Student: The target is a cyclic nucleotide-binding domain-containing protein from Nitrospinota.

Target sequence: MKRLYFKPNTDVIKEGDLGDCAYIVEAGSLEVSKINNQNNKQVLGRLKENDIFGELGLIDGLPRSATVTALEDCTIKVLTKDSFNSLAKNRPEALMPIFKVLASRLRSTLKQVIGVPNHG

Starting minibinder sequence: MITDKEKQRIIAYVSKVLFYLEKLGVDPDSEDVKEIRSAFDKLVKGKFSEEEQEKLFEAFNKNFY

Computed backbone of the complex, before any changes:
């Protein structure tokens, strides 16, 4: 996987841009934001080491739904659509760490919404 | 109220995650798979209340981008 380096206050992705790459935080932290209906910046959260973002671009190809900005020096690994498709076809086991992270985040998101009992 | 397009986006995402977990050989009885599949079935069958759907959409947009 290709590595990119970002200085503080540099956008890795911008809301509304086209993009088909996902990103994995190798080092540093980032802020997620978007412009709300009142034209004001709304901070959605933070990303840190081992977090994944931009993965919706791999899934549906729609424009970026948020801006992701480095808060400090960051090292970011890039998973291009071509690399993802190649791995899915030829070495799908390499996708396991990624899908484990996505599954964990999805479970956490679902538990926050529907109050699913924690018996499982 | 969330739109059909917004709901379908979430369904597509959840479906893709389930597809790859299965393809990668993750145990279908594991908590990761069981909980996600239960929510997927609920989404597809329209068994979330309007309030639950709005909360899900808000949480999804906050956590996935």
């Amino acid at each position: 996987m290709k590595r990119l380096y970002f200085k503080p206050n540099t956008d890795v992705i911008k809301e509304g841009d086209l993009g088909d790459c996902a990103y994995i935080v190798e080092a540093g932290s980032l802020e997620v934001s978007k412009i709300n209906n009142q034209n004001n910046k709304q901070v959605l959260g933070r990303l840190k080491e081992n977090d994944i973002f931009g993965e919706l671009g791999l899934i549906d190809g729609l424009p970026r739904s948020a801006t992701v900005t480095a808060l400090e020096d960051c090292t970011i690994k890039v998973l291009t659509k071509d690399s993802f498709n190649s791995l899915a076809k030829n070495r799908p086991e390499a996708l396991m760490p990624i899908f484990k992270v996505l599954a964990s985040r999805l479970r956490s998101t679902l538990k926050q919404v529907i109050g699913v009992p924690n018996h499982g | 109220m969330i739109t059909d397009k917004e709901k379908q986006r979430i369904i597509a995402y959840v479906s893709k995650v389930l597809f790859y977990l299965e393809k990668l050989g993750v145990d279908p009885d594991s908590e990761d798979v069981k909980e996600i599949r239960s929510a997927f079935d609920k989404l597809v069958k329209g068994k979330f209340s309007e309030e639950e759907q709005e909360k899900l959409f808000e949480a999804f947009n906050k956590n996935f981008y």

Tutor: The structures and the effect of every mutation are computed predictions, not measurements.

Student: What do Lys16Tyr and Tyr65Val do to the starting binder?

Tutor: Together they are predicted to be helpful, and this design becomes the template for further mutations. In the binder's first helix, Lys16 only grazes target Ile59 and Phe99, whereas tyrosine rests against both and reaches Phe84. At the binder's tail, Tyr65 touches target Val32, Leu47, Phe53 and Ala66 and makes backbone hydrogen bonds with Gly54 and Glu55. Of these, valine keeps only Ala66. Better hydrophobic packing at 16 may outweigh that loss, but the two effects can't be separated.

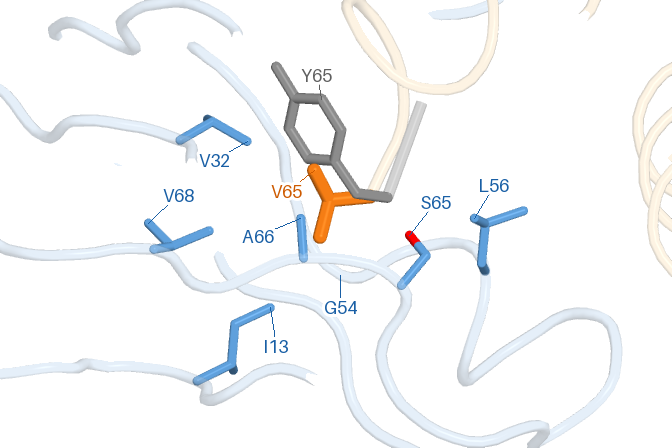
Tyr65Val, with the old side chain gray, the new one orange and target residues, including Val32, Gly54 and Ala66, blue. The close-ups each come from a single predicted structure, whose polar contacts are dashed; the description keeps to bonds found in a majority of the models.

Student: What about Glu52Gln, in the third helix?

Tutor: It is predicted to be harmless but brings no gain, so the template stays. Either side chain lies against target Val113, suggesting that this contact doesn't need the charge.

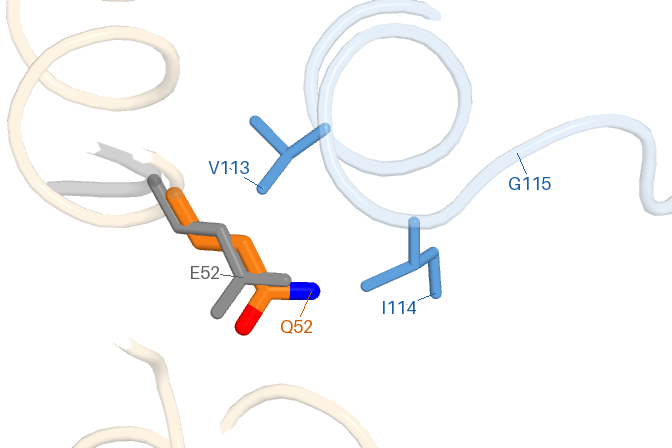
Glu52Gln beside target Val113, Ile114 and Gly115.

Student: And Leu21Gln with Ile36Leu?

Tutor: The prediction is neutral, and neither is kept. Binder Leu21 meets target Phe99 and Ala103, while glutamine just brushes Ala103. In the second helix, leucine at 36 retains isoleucine's contacts with target Leu106 and Arg107 but loses Ala103. The contacts don't explain why this thinner packing is tolerated.

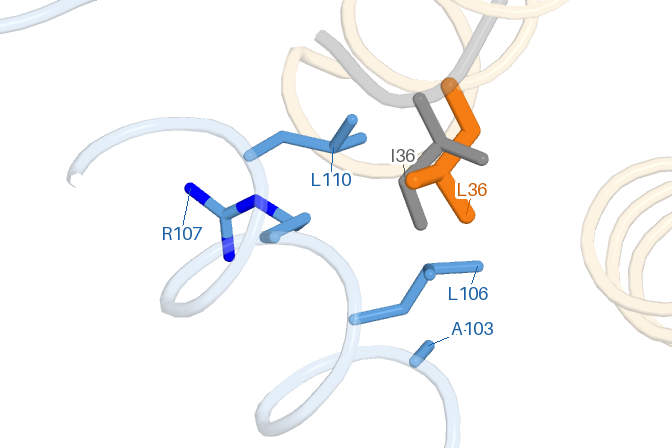
Ile36Leu with target Ala103, Leu106, Arg107 and Leu110.

Student: How does the design with Glu52Asp and Asn63Pro fare?

Tutor: The pair is predicted to be very harmful and is dropped. In the template, binder Glu52 touches target Val113, and binder Asn63 hydrogen-bonds to target Arg105 and Thr109. The mutant can't be placed reliably on the target, so its contacts are unknown. Proline lacks asparagine's amide side chain and may distort the end of the third helix, though the aspartate could contribute too.

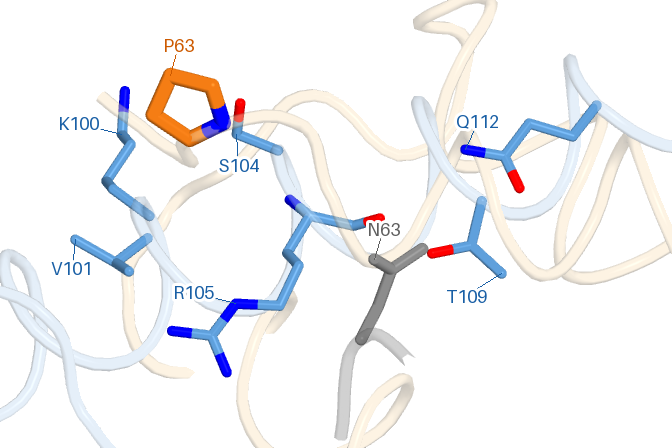
Asn63Pro, overlaid on the template's pose, near target Arg105 and Thr109.

Student: What happens with Ala39Phe and Asn61Trp?

Tutor: They are predicted to be harmful, so the template stands. Phenylalanine in the second helix touches target Leu110, as alanine already does. In the third helix, tryptophan trades a faint contact with target Leu44 for packing against Ser65. Meanwhile, binder Glu52 loses target Val113, and binder Val65 loses target Ala66. One or both bulky rings may shift how the binder sits.

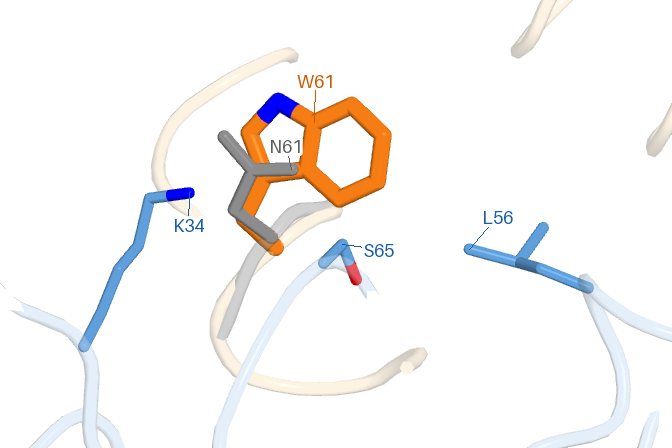
Asn61Trp with target Lys34, Leu56 and Ser65.

Student: And Leu21Phe alone?

Tutor: This mutation is predicted to be strongly harmful and is discarded. The ring meets the same target residues as leucine, Phe99 and Ala103, but binder Leu24 comes off that phenylalanine and binder Tyr13 loses a hydrogen bond to target Glu55. Since a design with glutamine at 21 is tolerated, the likely trouble is a rigid ring crowding the site.

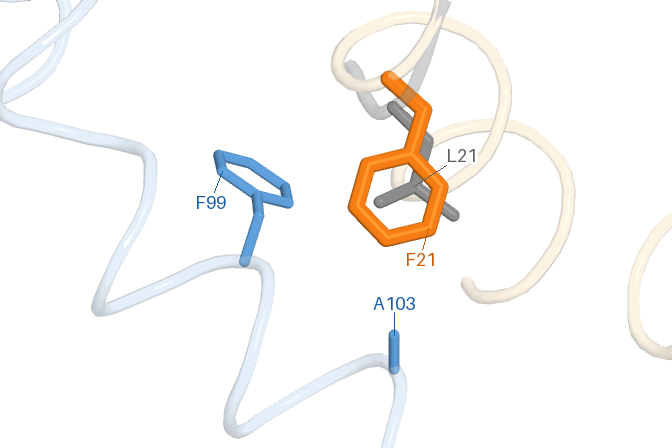
Leu21Phe beside target Phe99 and Ala103.

Student: What does Ala39Leu do?

Tutor: It comes out as harmless in the prediction, with no advantage, and isn't carried forward. Leucine keeps the contact with target Leu110. Binder Phe48 now reaches that residue too, and binder Val17 reaches target Leu102. Position 39 seems to have room for more than alanine, but added contacts need not improve a design.

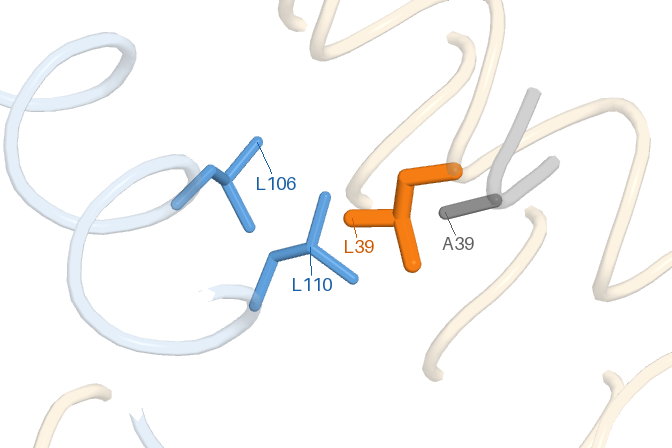
Ala39Leu with target Leu106 and Leu110.

Student: How about Tyr20Ile with Lys23Asp, both in the first helix?

Tutor: The predicted effect is very harmful, leaving the template as it is. Binder Tyr20 spans a hydrophobic patch of target Phe84, Leu95 and Phe99. Isoleucine reaches only Phe99, which binder Leu24 no longer touches. Aspartate at 23 gives up lysine's marginal contact with target Ala88. Losing the broad ring is a plausible cause, although the charge reversal can't be excluded.

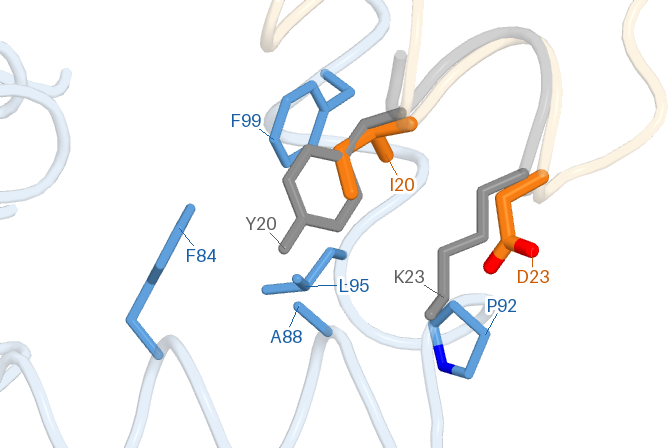
Tyr20Ile and Lys23Asp with target Phe84, Ala88, Leu95 and Phe99.

Student: And Tyr16Val with Tyr20Trp?

Tutor: This combination is predicted to be helpful, and both mutations enter the template. Tryptophan keeps target Phe84, Leu95 and Phe99 and adds Ala88. Valine at 16 holds target Ile59 and Phe99 but gives up Phe84. The two positions are about a helical turn apart, so a smaller residue at 16 may make room for a larger ring at 20, though neither change is seen alone.

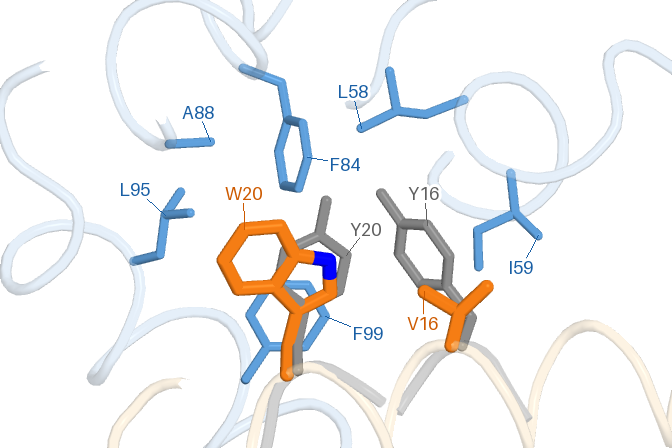
Tyr20Trp and Tyr16Val with target Ile59, Phe84, Ala88, Leu95 and Phe99.

Student: What comes of Val14Phe?

Tutor: It is predicted to be helpful and joins the template. From the first helix, valine touches target Leu106, while phenylalanine extends to Leu110 as well. Those leucines share a face of a target helix, which a ring probably covers better. Elsewhere, binder Lys5 gains target Leu62, and binder Phe48 loses target Ile114.

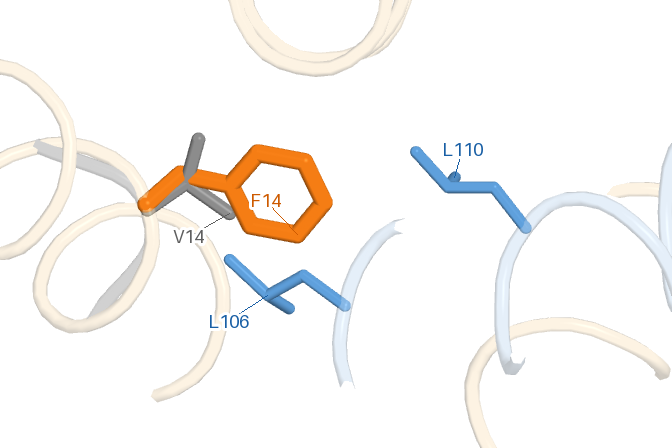
Val14Phe beside target Leu106 and Leu110.

Student: What about the binder mutations Arg9Gln and Leu56Val?

Tutor: They are predicted to be highly harmful, and neither is retained. Arg9, in the first helix, forms a salt bridge with target Asp60 and lies against target Leu56 and Leu62. Glutamine offers only a hydrogen bond to Asp60, and binder Val65 loses a backbone hydrogen bond to target Leu56. The new valine in the third helix still touches target Val113, so suspicion falls mainly on position 9.

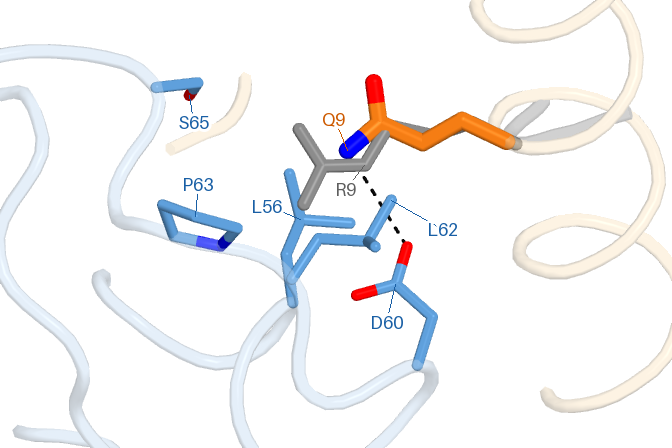
Arg9Gln with target Leu56, Asp60 and Leu62.

Student: And Arg9Lys with Phe64Pro?

Tutor: Again the prediction is very harmful, and the template holds. Lysine is positive too, yet it hardly reaches target Asp60 and misses both leucines. In the binder's tail, Phe64 rests on target Arg105, Leu106 and Thr109, whereas proline sits by Val32 and Leu47. Binder Phe60 and Lys62 also lose contacts, suggesting that this end rearranges. Either mutation could be responsible.

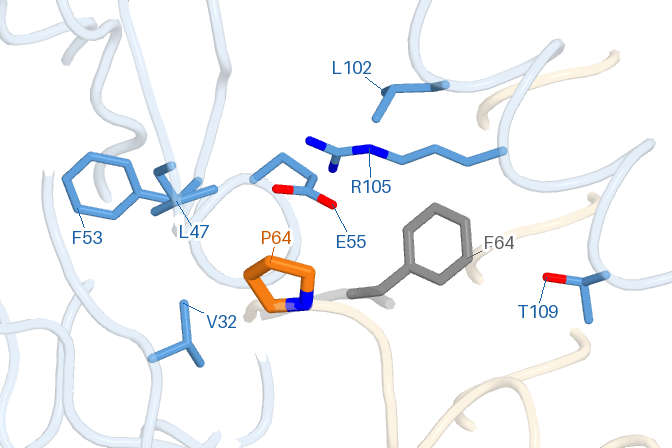
Phe64Pro with target Val32, Leu47, Arg105 and Thr109.

Student: How do Arg9Leu and Glu31Phe fare?

Tutor: This pair is predicted to be very harmful and is set aside. Leucine keeps target Leu56 but loses Leu62 and the salt bridge to Asp60. In the second helix, phenylalanine lies against target Arg107, which glutamate only skims. Any benefit there appears too small to compensate.

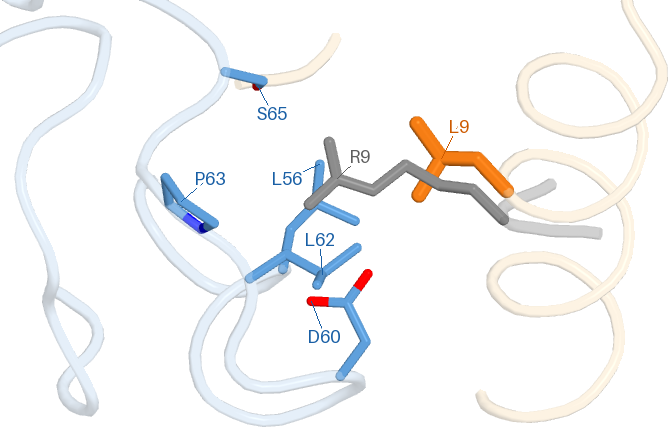
Arg9Leu with target Leu56, Asp60 and Leu62.

Student: What does Arg9Leu do by itself?

Tutor: Even alone it is predicted to be strongly harmful, so Arg9 stays. The same contacts disappear at position 9, and binder Val65 loses both its backbone hydrogen bond to target Leu56 and its contact with target Ala66. This isolates the arginine's importance. The site seems to need a long side chain that can lie along the leucines and still deliver a charge to the aspartate.

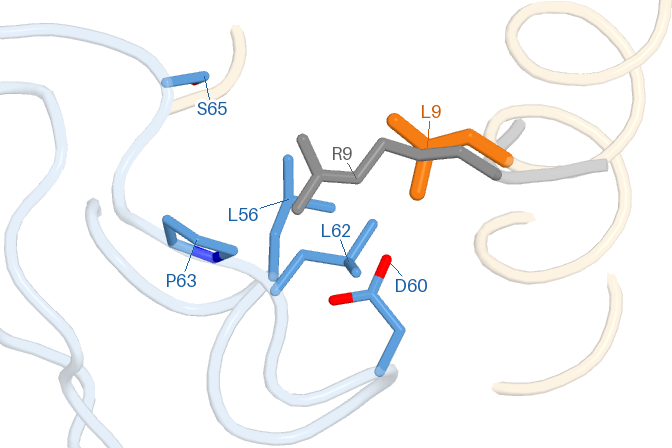
Arg9Leu near target Leu56, Asp60, Leu62, Pro63 and Ser65.

Student: What about Phe14Met with Ile36Met?

Tutor: The two are predicted to be harmful and aren't adopted. Methionine at 14 still touches target Leu106 and Leu110. At 36 it keeps target Ala103 and Leu106 but loses Arg107. Binder Tyr13 also loses its hydrogen bond to target Glu55. Flexible methionines may fit this helix less snugly than the stiffer residues they replace, but the cost can't be assigned to either one.

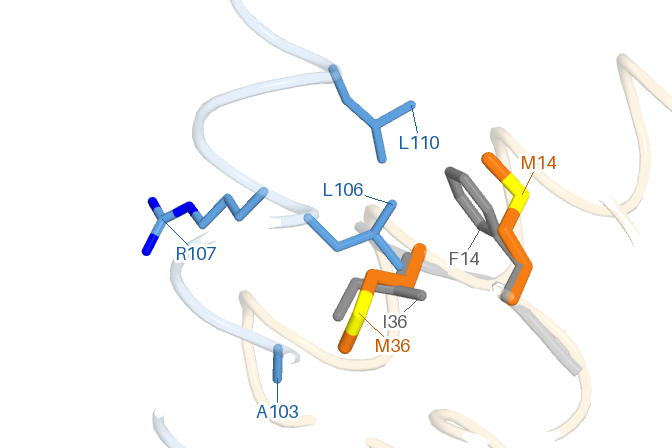
Ile36Met and Phe14Met with target Ala103, Leu106, Arg107 and Leu110.

Student: And Tyr13Leu with Phe48Tyr?

Tutor: These are predicted to be helpful, and the design becomes the template. In the first helix, leucine keeps target Leu56 and Ile59, giving up tyrosine's contacts with Leu106 and Glu55, including the hydrogen bond. In the loop before the third helix, Phe48 has no stable partner, while tyrosine reaches target Ile114. Binder Val17, Glu52 and Leu56 gain target Leu102, Ile114 and Leu110 respectively, though binder Phe14, Lys55 and Phe60 give up some packing. The binder may settle better along the target helix, but neither mutation can take sole credit.

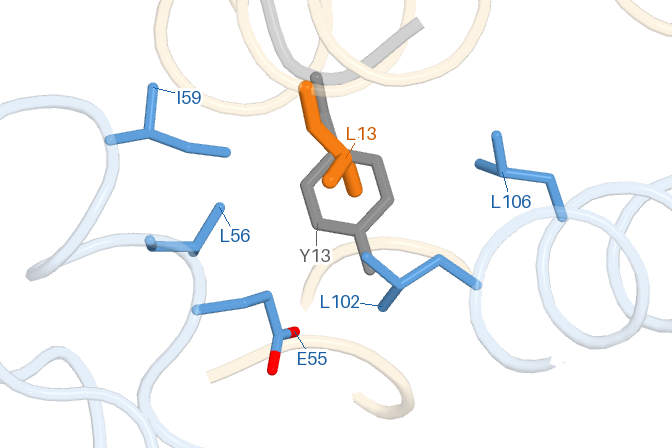
Tyr13Leu with target Glu55, Leu56, Ile59 and Leu106.

Student: Which design is best overall?

Tutor: That one, which is predicted to be far better than the start and has a confidently modelled interface. Relative to the starting binder, it carries Tyr13Leu, Val14Phe, Lys16Val, Tyr20Trp, Phe48Tyr and Tyr65Val.

Final sequence: MITDKEKQRIIALFSVVLFWLEKLGVDPDSEDVKEIRSAFDKLVKGKYSEEEQEKLFEAFNKNFV

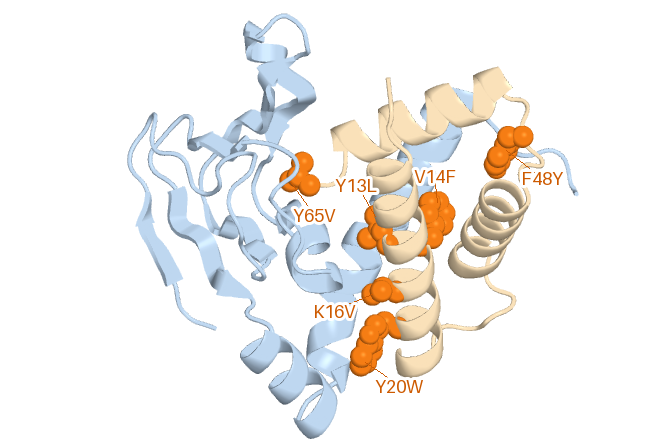
The whole final complex, with the target pale blue, the binder pale orange and side chains that differ from the start as orange spheres.

Student: So what does this target want from a binder?

Tutor: The predictions favor a broad hydrophobic face with a few polar anchors. The clearest anchor is binder Arg9, paired with target Asp60. Along the first helix, they favor a large aromatic at 20 for target Phe84, Leu95 and Phe99, phenylalanine at 14 for target Leu106, and aliphatic side chains at 13, 16, 17 and 21.

In the best model, binder Asp32 and Glu35 form salt bridges with target Arg107, with binder Ile36 packed alongside, and binder Tyr48 meets target Ile114. At the binder's far end, Asn63 and Phe64 sit around target Arg105, and the small Val65 touches target Phe53 and Ala66. These roles rest on modelled contacts or paired mutations, so they are less certain. Positions 39 and 52 allow some freedom, accepting leucine and glutamine respectively.

The predictions argue most directly against leucine at 9 and phenylalanine at 21. On the evidence of paired mutations, they also disfavor glutamine or lysine at 9, proline at 63 or 64, losing the ring at 20 while making 23 acidic, bulky rings at both 39 and 61, and methionines at both 14 and 36.